The target is a nucleoid-associated protein from a Candidatus Saccharibacteria bacterium. Its site is a largely hydrophobic surface formed by helices, short stretches of strand and a loop, and the binder is an 80-residue miniprotein that meets it with two helices.

Target sequence: MSMMDKARLAQKALKLQKELKRMQIEAEAGDGDVVVTAGLVISQTSMNVEIKKIDIKPEAAEDLDRLSDLISAAVNQANKELMTEATSKMQEIAGSMNLPGM

Starting binder: DDDDDDADADAEAYQLAAFIRITSFLLNIVKDFAKDVDEDDDDDEDDDDIKDELRNAMPFLKKFAAFFLRQLRRLRRRRR

The predicted pose of the binder on its target:
């Protein structure tokens, strides 16, 4: 691998890191009655999903069992969308780096 | 027998494959840059700036790799 190819691959790795750091997902449940905003957070020695915000419409609070289900659904959906978004970023960068037959 | 699960499982397999390829590339790039082998052709002033940035970014990328793999295992368990 030439030095130019190494530098190009390193720039793509840095792009991936930057995009992952700023990654933020909004997931909804109940036609927007609950909106969860999530991203990634680095703590001590690991990385986890961070729930940054939960927006709840007042009318959703009228049925707490339903609200609890909507919050759970929105959080689970946010986790799935974070994984999908992260995968898309990895695939874009892998595709631009994936020239193995060259 | 698991085609409906396979639609989601195909996405998870695709995510895993993407993860493995990116992680392998990242580790190889970091090893090559951090190794700094004794080669006469190590004239990469602009690449030195990128090496430093990559070294600073690798703790984040390693934690992301562990997180992503952990989440993939968690999602696959819930679908089985």
């Amino acid at each position: 691998m030439s030095m130019m190819d190494k530098a190009r691959l390193a720039q793509k790795a840095l792009k991936l890191q930057k995009e992952l750091k700023r990654m933020q997902i909004e997931a909804e449940a109940g036609d927007g009655d609950v909106v969860v905003t999530a991203g990634l957070v680095i703590s001590q020695t690991s990385m986890n999903v961070e729930i940054k915000k939960i927006d709840i419409k007042p009318e959703a609070a009228e049925d707490l069992d339903r609200l609890s289900d909507l919050i759970s659904a929105a959080v689970n959906q946010a986790n799935k969308e974070l994984m999908t978004e992260a995968t898309s970023k990895m695939q874009e960068i892998a595709g631009s780096m994936n020239l193995p037959g060259m | 027998d698991d085609d409906d699960d396979d639609a989601d499982a195909d996405a998870e397999a695709y995510q895993l494959a993407a993860f493995i390829r990116i992680t392998s590339f990242l580790l190889n790039i970091v090893k090559d840059f951090a190794k700094d082998v004794d080669e006469d052709d190590d004239d990469d002033e602009d690449d030195d700036d990128i090496k430093d940035e990559l070294r600073n970014a690798m703790p984040f990328l390693k934690k992301f790799a562990a997180f992503f793999l952990r989440q993939l295992r968690r999602l696959r368990r819930r679908r089985r």

All structures and outcomes here are computed, and none has been verified by experiment. Each mutant of the binder is made from, and compared with, the best design so far, called the reference.

## Mutant 1

What does changing phenylalanine 60 to tyrosine do?

Prediction: The mutant is a far poorer predicted binder. Phe60, in the second helix, lies against the target's Gln17, Leu20, Lys21, Ile42 and Met47. The mutant cannot be placed reliably, perhaps because the added hydroxyl suits this mostly greasy pocket badly.

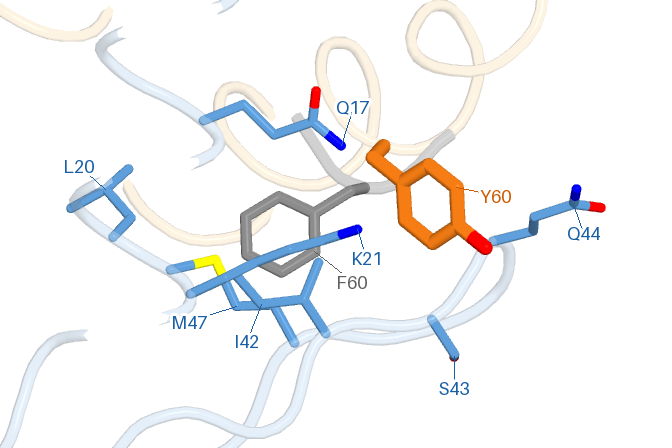
Phenylalanine 60 (old side chain, gray) to tyrosine (new, orange), with target residues including Leu20, Ile42 and Met47 in blue. Dashes in these pictures mark polar contacts in a single prediction; the text counts only contacts that most of the models share.

## Mutant 2

What if phenylalanine 25 goes to glutamine, aspartate 41 to tyrosine and aspartate 42 to valine?

Prediction: The combination is predicted to be very damaging, and its position on the target is uncertain. In the reference, Phe25 of the first helix meets the target's Met97, while the two loop aspartates make no lasting contact. Losing a hydrophobic ring is a plausible cause, but is not tested alone.

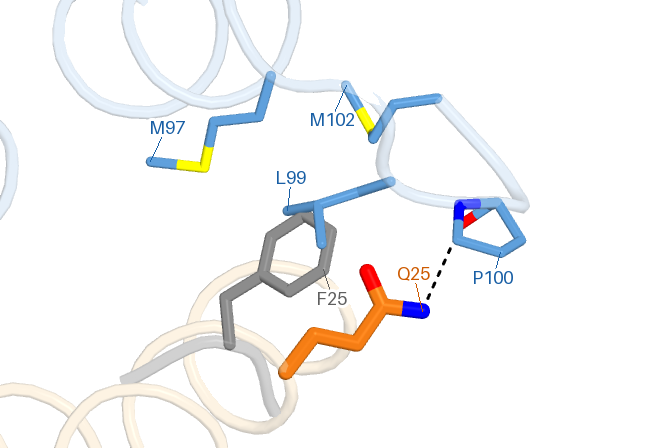
Phenylalanine 25 to glutamine, with the target's Met97, Leu99 and Met102.

## Mutant 3

How does the binder fare with glutamine 15 to asparagine, aspartate 32 to glutamine and phenylalanine 60 to glutamine?

Prediction: It is a much poorer predicted binder, with no dependable placement. The mutations shorten the neighbor of the target's Thr87, remove a negative charge beside its Lys6 and put an amide in the Leu20 pocket. Any of these could contribute.

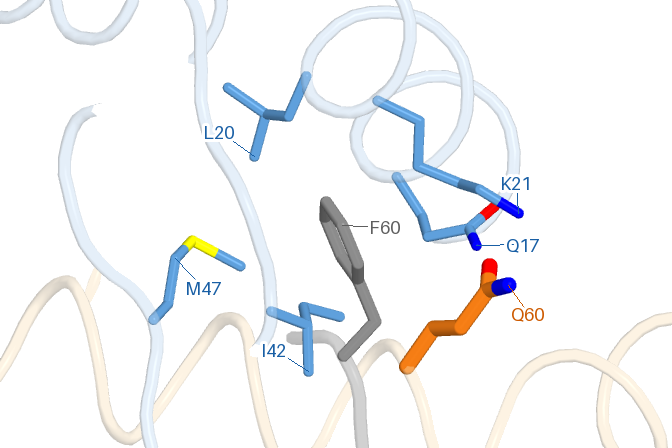
Phenylalanine 60 to glutamine, overlaid on the reference pose, with the target's Leu20, Ile42 and Met47.

## Mutant 4

What follows from aspartate 41 to phenylalanine, glutamate 53 to arginine and phenylalanine 67 to methionine?

Prediction: Together they are predicted to be severely damaging, leaving the binding mode unresolved. Glu53 normally touches the target's Leu14, and Phe67 covers its strand residues Leu40, Met47, Asn48 and Val49. Methionine may cover them less well, though the charge changes could also matter.

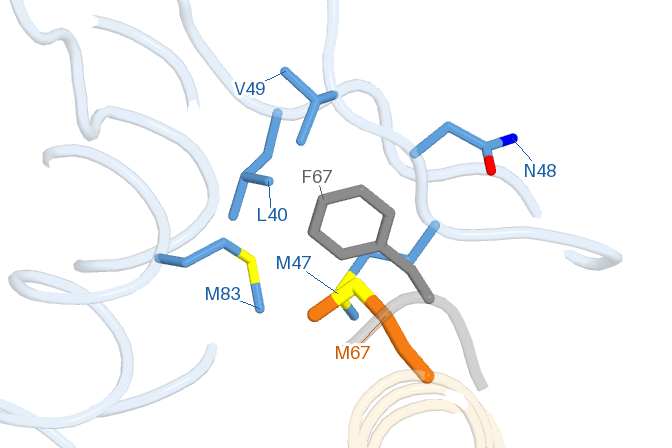
Phenylalanine 67 to methionine, with the target's Leu40, Met47 and Val49.

## Mutant 5

What about aspartate 41 to asparagine, glutamate 53 to tryptophan and lysine 63 to histidine?

Prediction: This is a far poorer predicted binder, without a trustworthy pose. The reference's Lys63 lies along the target's Ile42 and Ser46 and hydrogen-bonds to the backbone of its Gln44. Histidine may be too short for that, or tryptophan too bulky beside the target's Leu14.

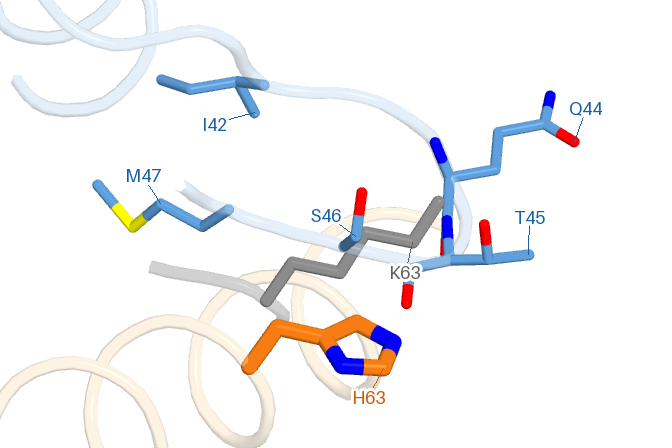
Lysine 63 to histidine, with the target's Ile42, Gln44 and Ser46.

## Mutant 6

What does phenylalanine 60 to glutamine do alone?

Prediction: The mutation is predicted to be damaging, and again no pose is convincing. Glutamine and tyrosine both bring a polar group near the target's Leu20, Ile42 and Met47, which suggests this pocket prefers a nonpolar occupant.

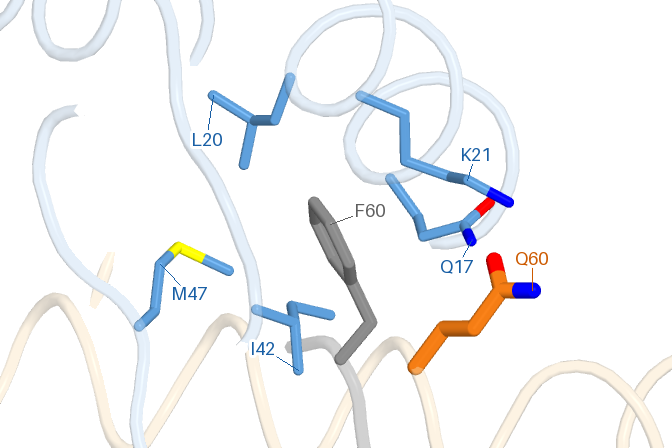
Phenylalanine 60 to glutamine, superposed on the reference pose, with the target's Gln17, Leu20 and Ile42.

## Mutant 7

What happens on changing phenylalanine 64 to leucine?

Prediction: The mutant is a better predicted binder and becomes the reference. Phe64, in the second helix, reaches the target's Leu20, Leu40, Met47, Ala86 and Met90, whereas leucine keeps only Met47. The binder shifts: Ile22, Phe25 and Leu26 gain the target's Thr87, Ala94 and Met90, respectively, while Tyr14, Gln15 and Ala18 lose contacts. The smaller side chain may let the helices settle differently.

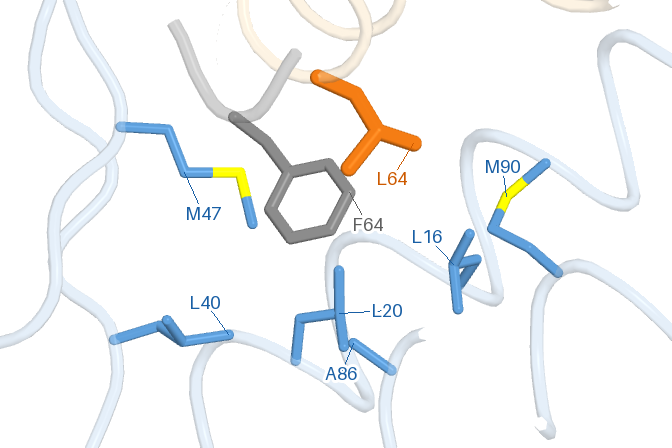
Phenylalanine 64 to leucine, with the target's Leu20, Met47 and Met90.

## Mutant 8

What is the effect of threonine 23 to alanine?

Prediction: It is predicted to be highly damaging, and the mutant has no reliable pose. Thr23, in the first helix, makes no persistent contact with the target, so the interface does not explain this result.

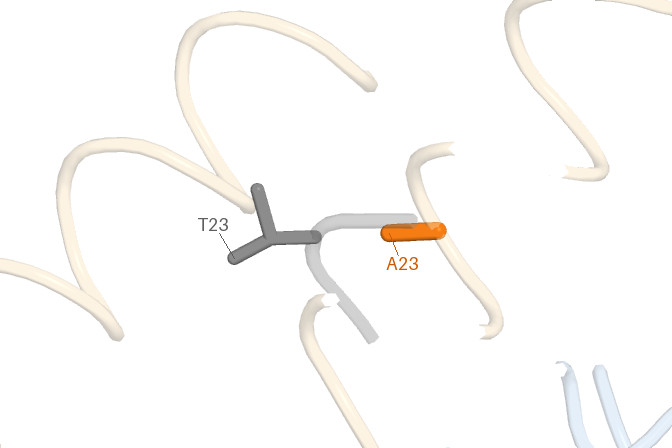
Threonine 23 to alanine, overlaid on the reference pose, with no target residue near enough to show.

## Mutant 9

How does alanine 18 to phenylalanine turn out?

Prediction: The result is a poorer predicted binder. Ala18, in the first helix, only grazes the target's Thr87 and Gln91. The ring presses against both, but the binder's Ile22, Phe25 and Phe68 lose the target's Thr87, Ala94 and Ala86. Extra bulk here may prop the binder away.

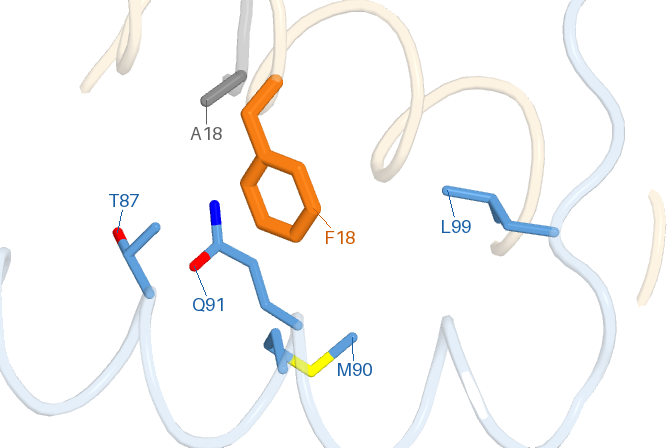
Alanine 18 to phenylalanine, with the target's Thr87 and Gln91.

## Mutant 10

What comes of pairing aspartate 40 to methionine with glutamine 71 to arginine?

Prediction: The pair is predicted to be advantageous and is carried forward. Loop residue 40, previously without a stable contact, gains a hydrophobic partner in the target's Met3, while Arg71 keeps glutamine's contact with the target's Met83. The pose moves, bringing the binder's Phe19, Leu26 and Ile29 to the target's Met90, Ala13 and Met1, at the cost of the contacts gained in mutant 7. Neither mutation can be credited separately.

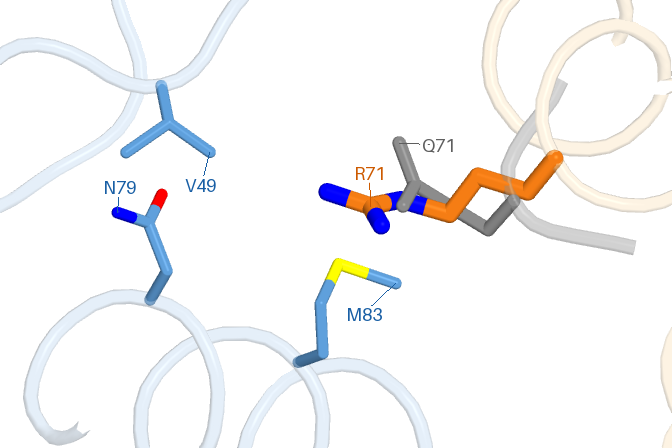
Glutamine 71 to arginine, with the target's Asn79 and Met83.

## Mutant 11

What does leucine 26 to asparagine do?

Prediction: It makes a much poorer predicted binder. Leu26 rests on the target's Ala13, but asparagine meets its Met90 instead. Although the second helix gains contacts, the binder's Phe25, Asp32 and Phe33 lose the target's Leu9, Lys6 and Ala7. A polar amide probably anchors the first helix poorly on this nonpolar surface.

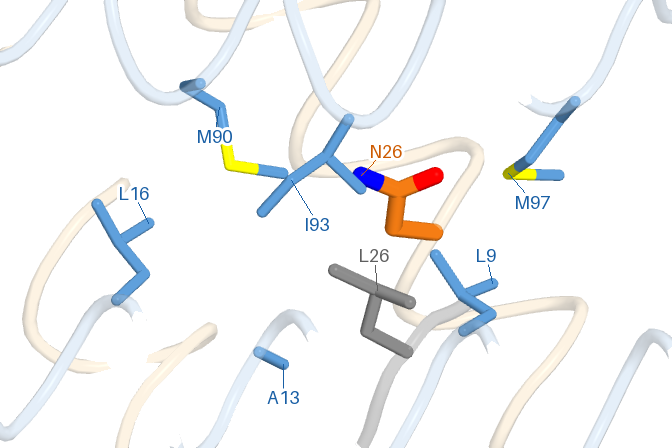
Leucine 26 to asparagine, with the target's Ala13 and Met90.

## Mutant 12

What if phenylalanine 25 goes to leucine, isoleucine 29 to threonine and leucine 64 to methionine?

Prediction: The set is predicted to be strongly damaging. Residue 25 trades the target's Leu9 for Ala94 and Leu99, and residue 64 adds the target's Met90. Ile29 sits against the target's Met1, Lys6, Leu9 and Ala10, whereas threonine merely brushes Leu9 and Met97. A looser hold on the target's N-terminal helix may be responsible, though no mutation is isolated.

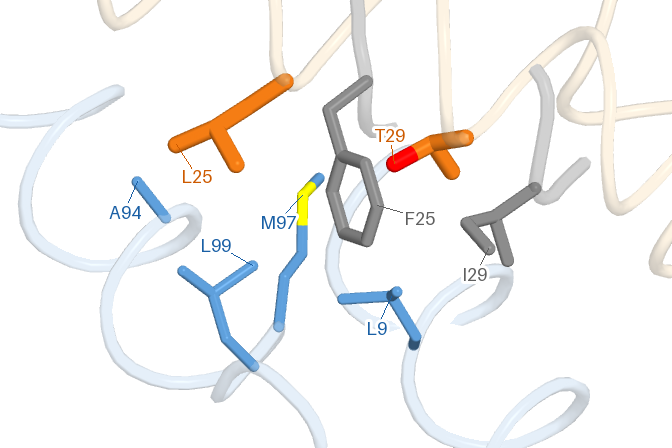
Phenylalanine 25 to leucine and isoleucine 29 to threonine, with the old binder overlaid on the new pose near the target's Leu9 and Met97.

## Mutant 13

How do phenylalanine 19 to glycine, isoleucine 29 to valine and phenylalanine 33 to tyrosine work together?

Prediction: They yield a better predicted binder, which becomes the reference. Residue 19 largely gives up the target's Thr87, Met90 and Gln91. Val29 retains the target's Lys6 and Leu9, and Tyr33 covers its Met3, Lys6, Ala7 and Ala10, as phenylalanine does. The binder's Gln15, Phe25 and Phe67 gain the target's Thr87, Met1 and Leu40. Trimming bulk may improve the fit, but the credit cannot be divided.

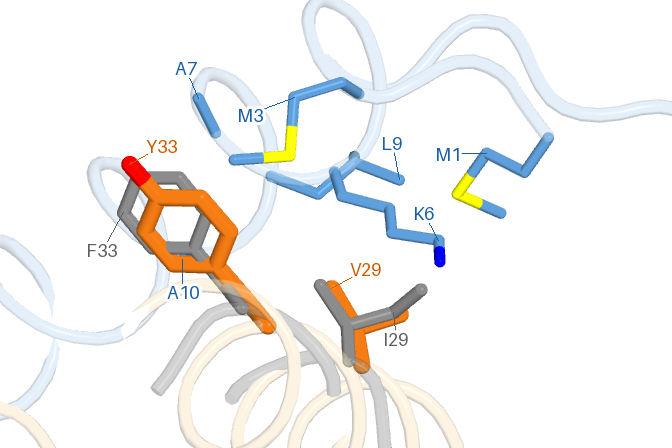
Phenylalanine 33 to tyrosine and isoleucine 29 to valine, with the target's Met3, Lys6, Leu9 and Ala10.

## Mutant 14

What about aspartate 8 to glutamate?

Prediction: The mutation is predicted to be neutral and is not kept. Asp8 lies outside the interface, and the longer glutamate only just reaches the target's Lys80, apparently too lightly to matter.

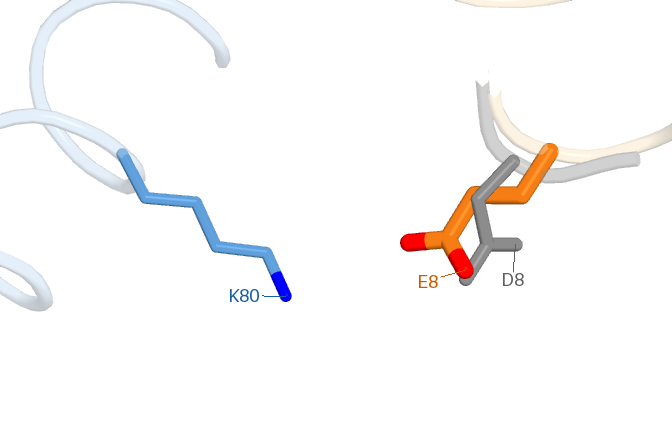
Aspartate 8 to glutamate, with the target's Lys80.

## Mutant 15

What results from phenylalanine 60 to methionine with leucine 64 to tyrosine?

Prediction: This mutant is a far poorer predicted binder. Residue 60 loses the target's Leu20 and Met47. Tyr64 keeps leucine's contacts with both and hydrogen-bonds to the target's backbone at Gln17 and Lys21, but the binder's Phe25, Val29 and Lys63 lose contacts. The new bonds seem not to repay the disturbed packing, and either mutation could be responsible.

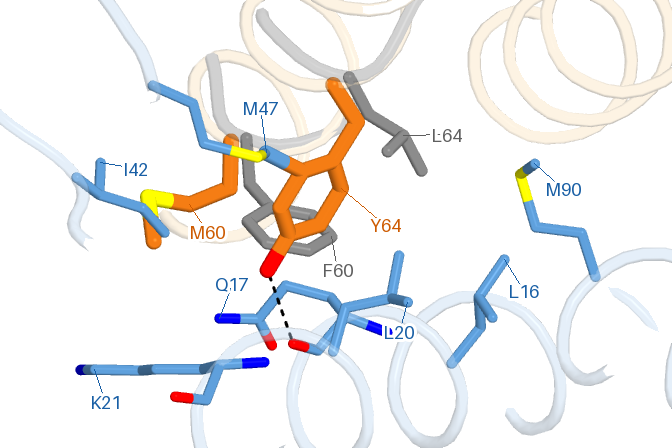
Phenylalanine 60 to methionine and leucine 64 to tyrosine, with the target's Gln17, Leu20, Lys21 and Met47.

## Mutant 16

What does aspartate 32 to glutamate change?

Prediction: It is predicted to be tolerated, with no real gain, so the reference stands. Both acids touch the target's Lys6, and keeping the charge probably preserves the interaction.

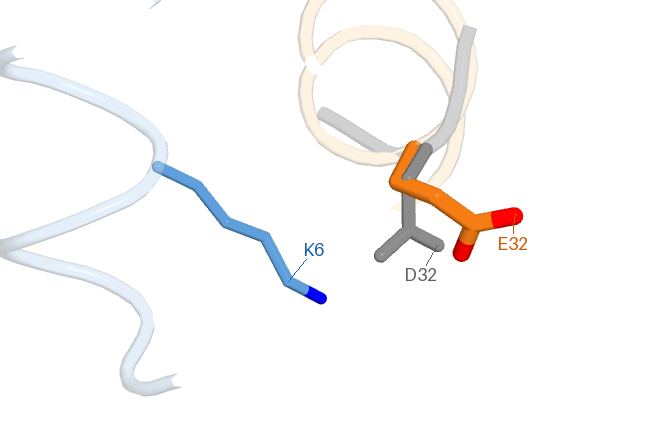
Aspartate 32 to glutamate, with the target's Lys6.

## What the target favors

The best design is mutant 13, a far better predicted binder than the start, with a confidently modelled interface. It carries Gly19, Val29, Tyr33, Met40, Leu64 and Arg71.

Final binder: DDDDDDADADAEAYQLAAGIRITSFLLNVVKDYAKDVDEMDDDDEDDDDIKDELRNAMPFLKKLAAFFLRRLRRLRRRRR

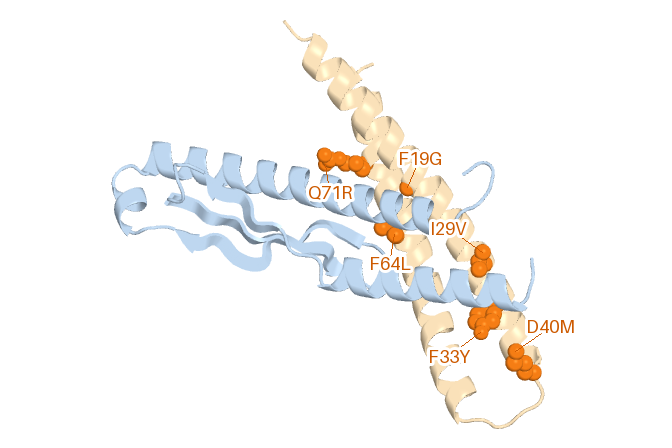
The final complex, with the target pale blue, the binder pale orange and side chains that differ from the start as orange spheres.

The predictions favor a hydrophobic core on the binder's second helix: Phe60 in the pocket formed by the target's Leu20, Ile42 and Met47, leucine rather than phenylalanine at 64, and Phe67 and Phe68 toward the target's strands and Met83. On the first helix, they favor nonpolar side chains at 22, 25, 26 and 29 and an aromatic ring at 33, covering the target's N-terminal helix and its stretch from Met90 to Met102.

Polar contacts line the modelled rim, though their individual value is untested. The binder's Lys63 and Arg70 hydrogen-bond to the target's backbone, Gln15 to its Gln91 and Arg71 to its Asn79, while Asp36 forms a salt bridge with its Lys6.

The predictions disfavor polar groups at binder positions 26 and 60, a bulky ring at 18 and replacing Thr23 with alanine. They also caution against adding local contacts at the expense of the fit of both helices.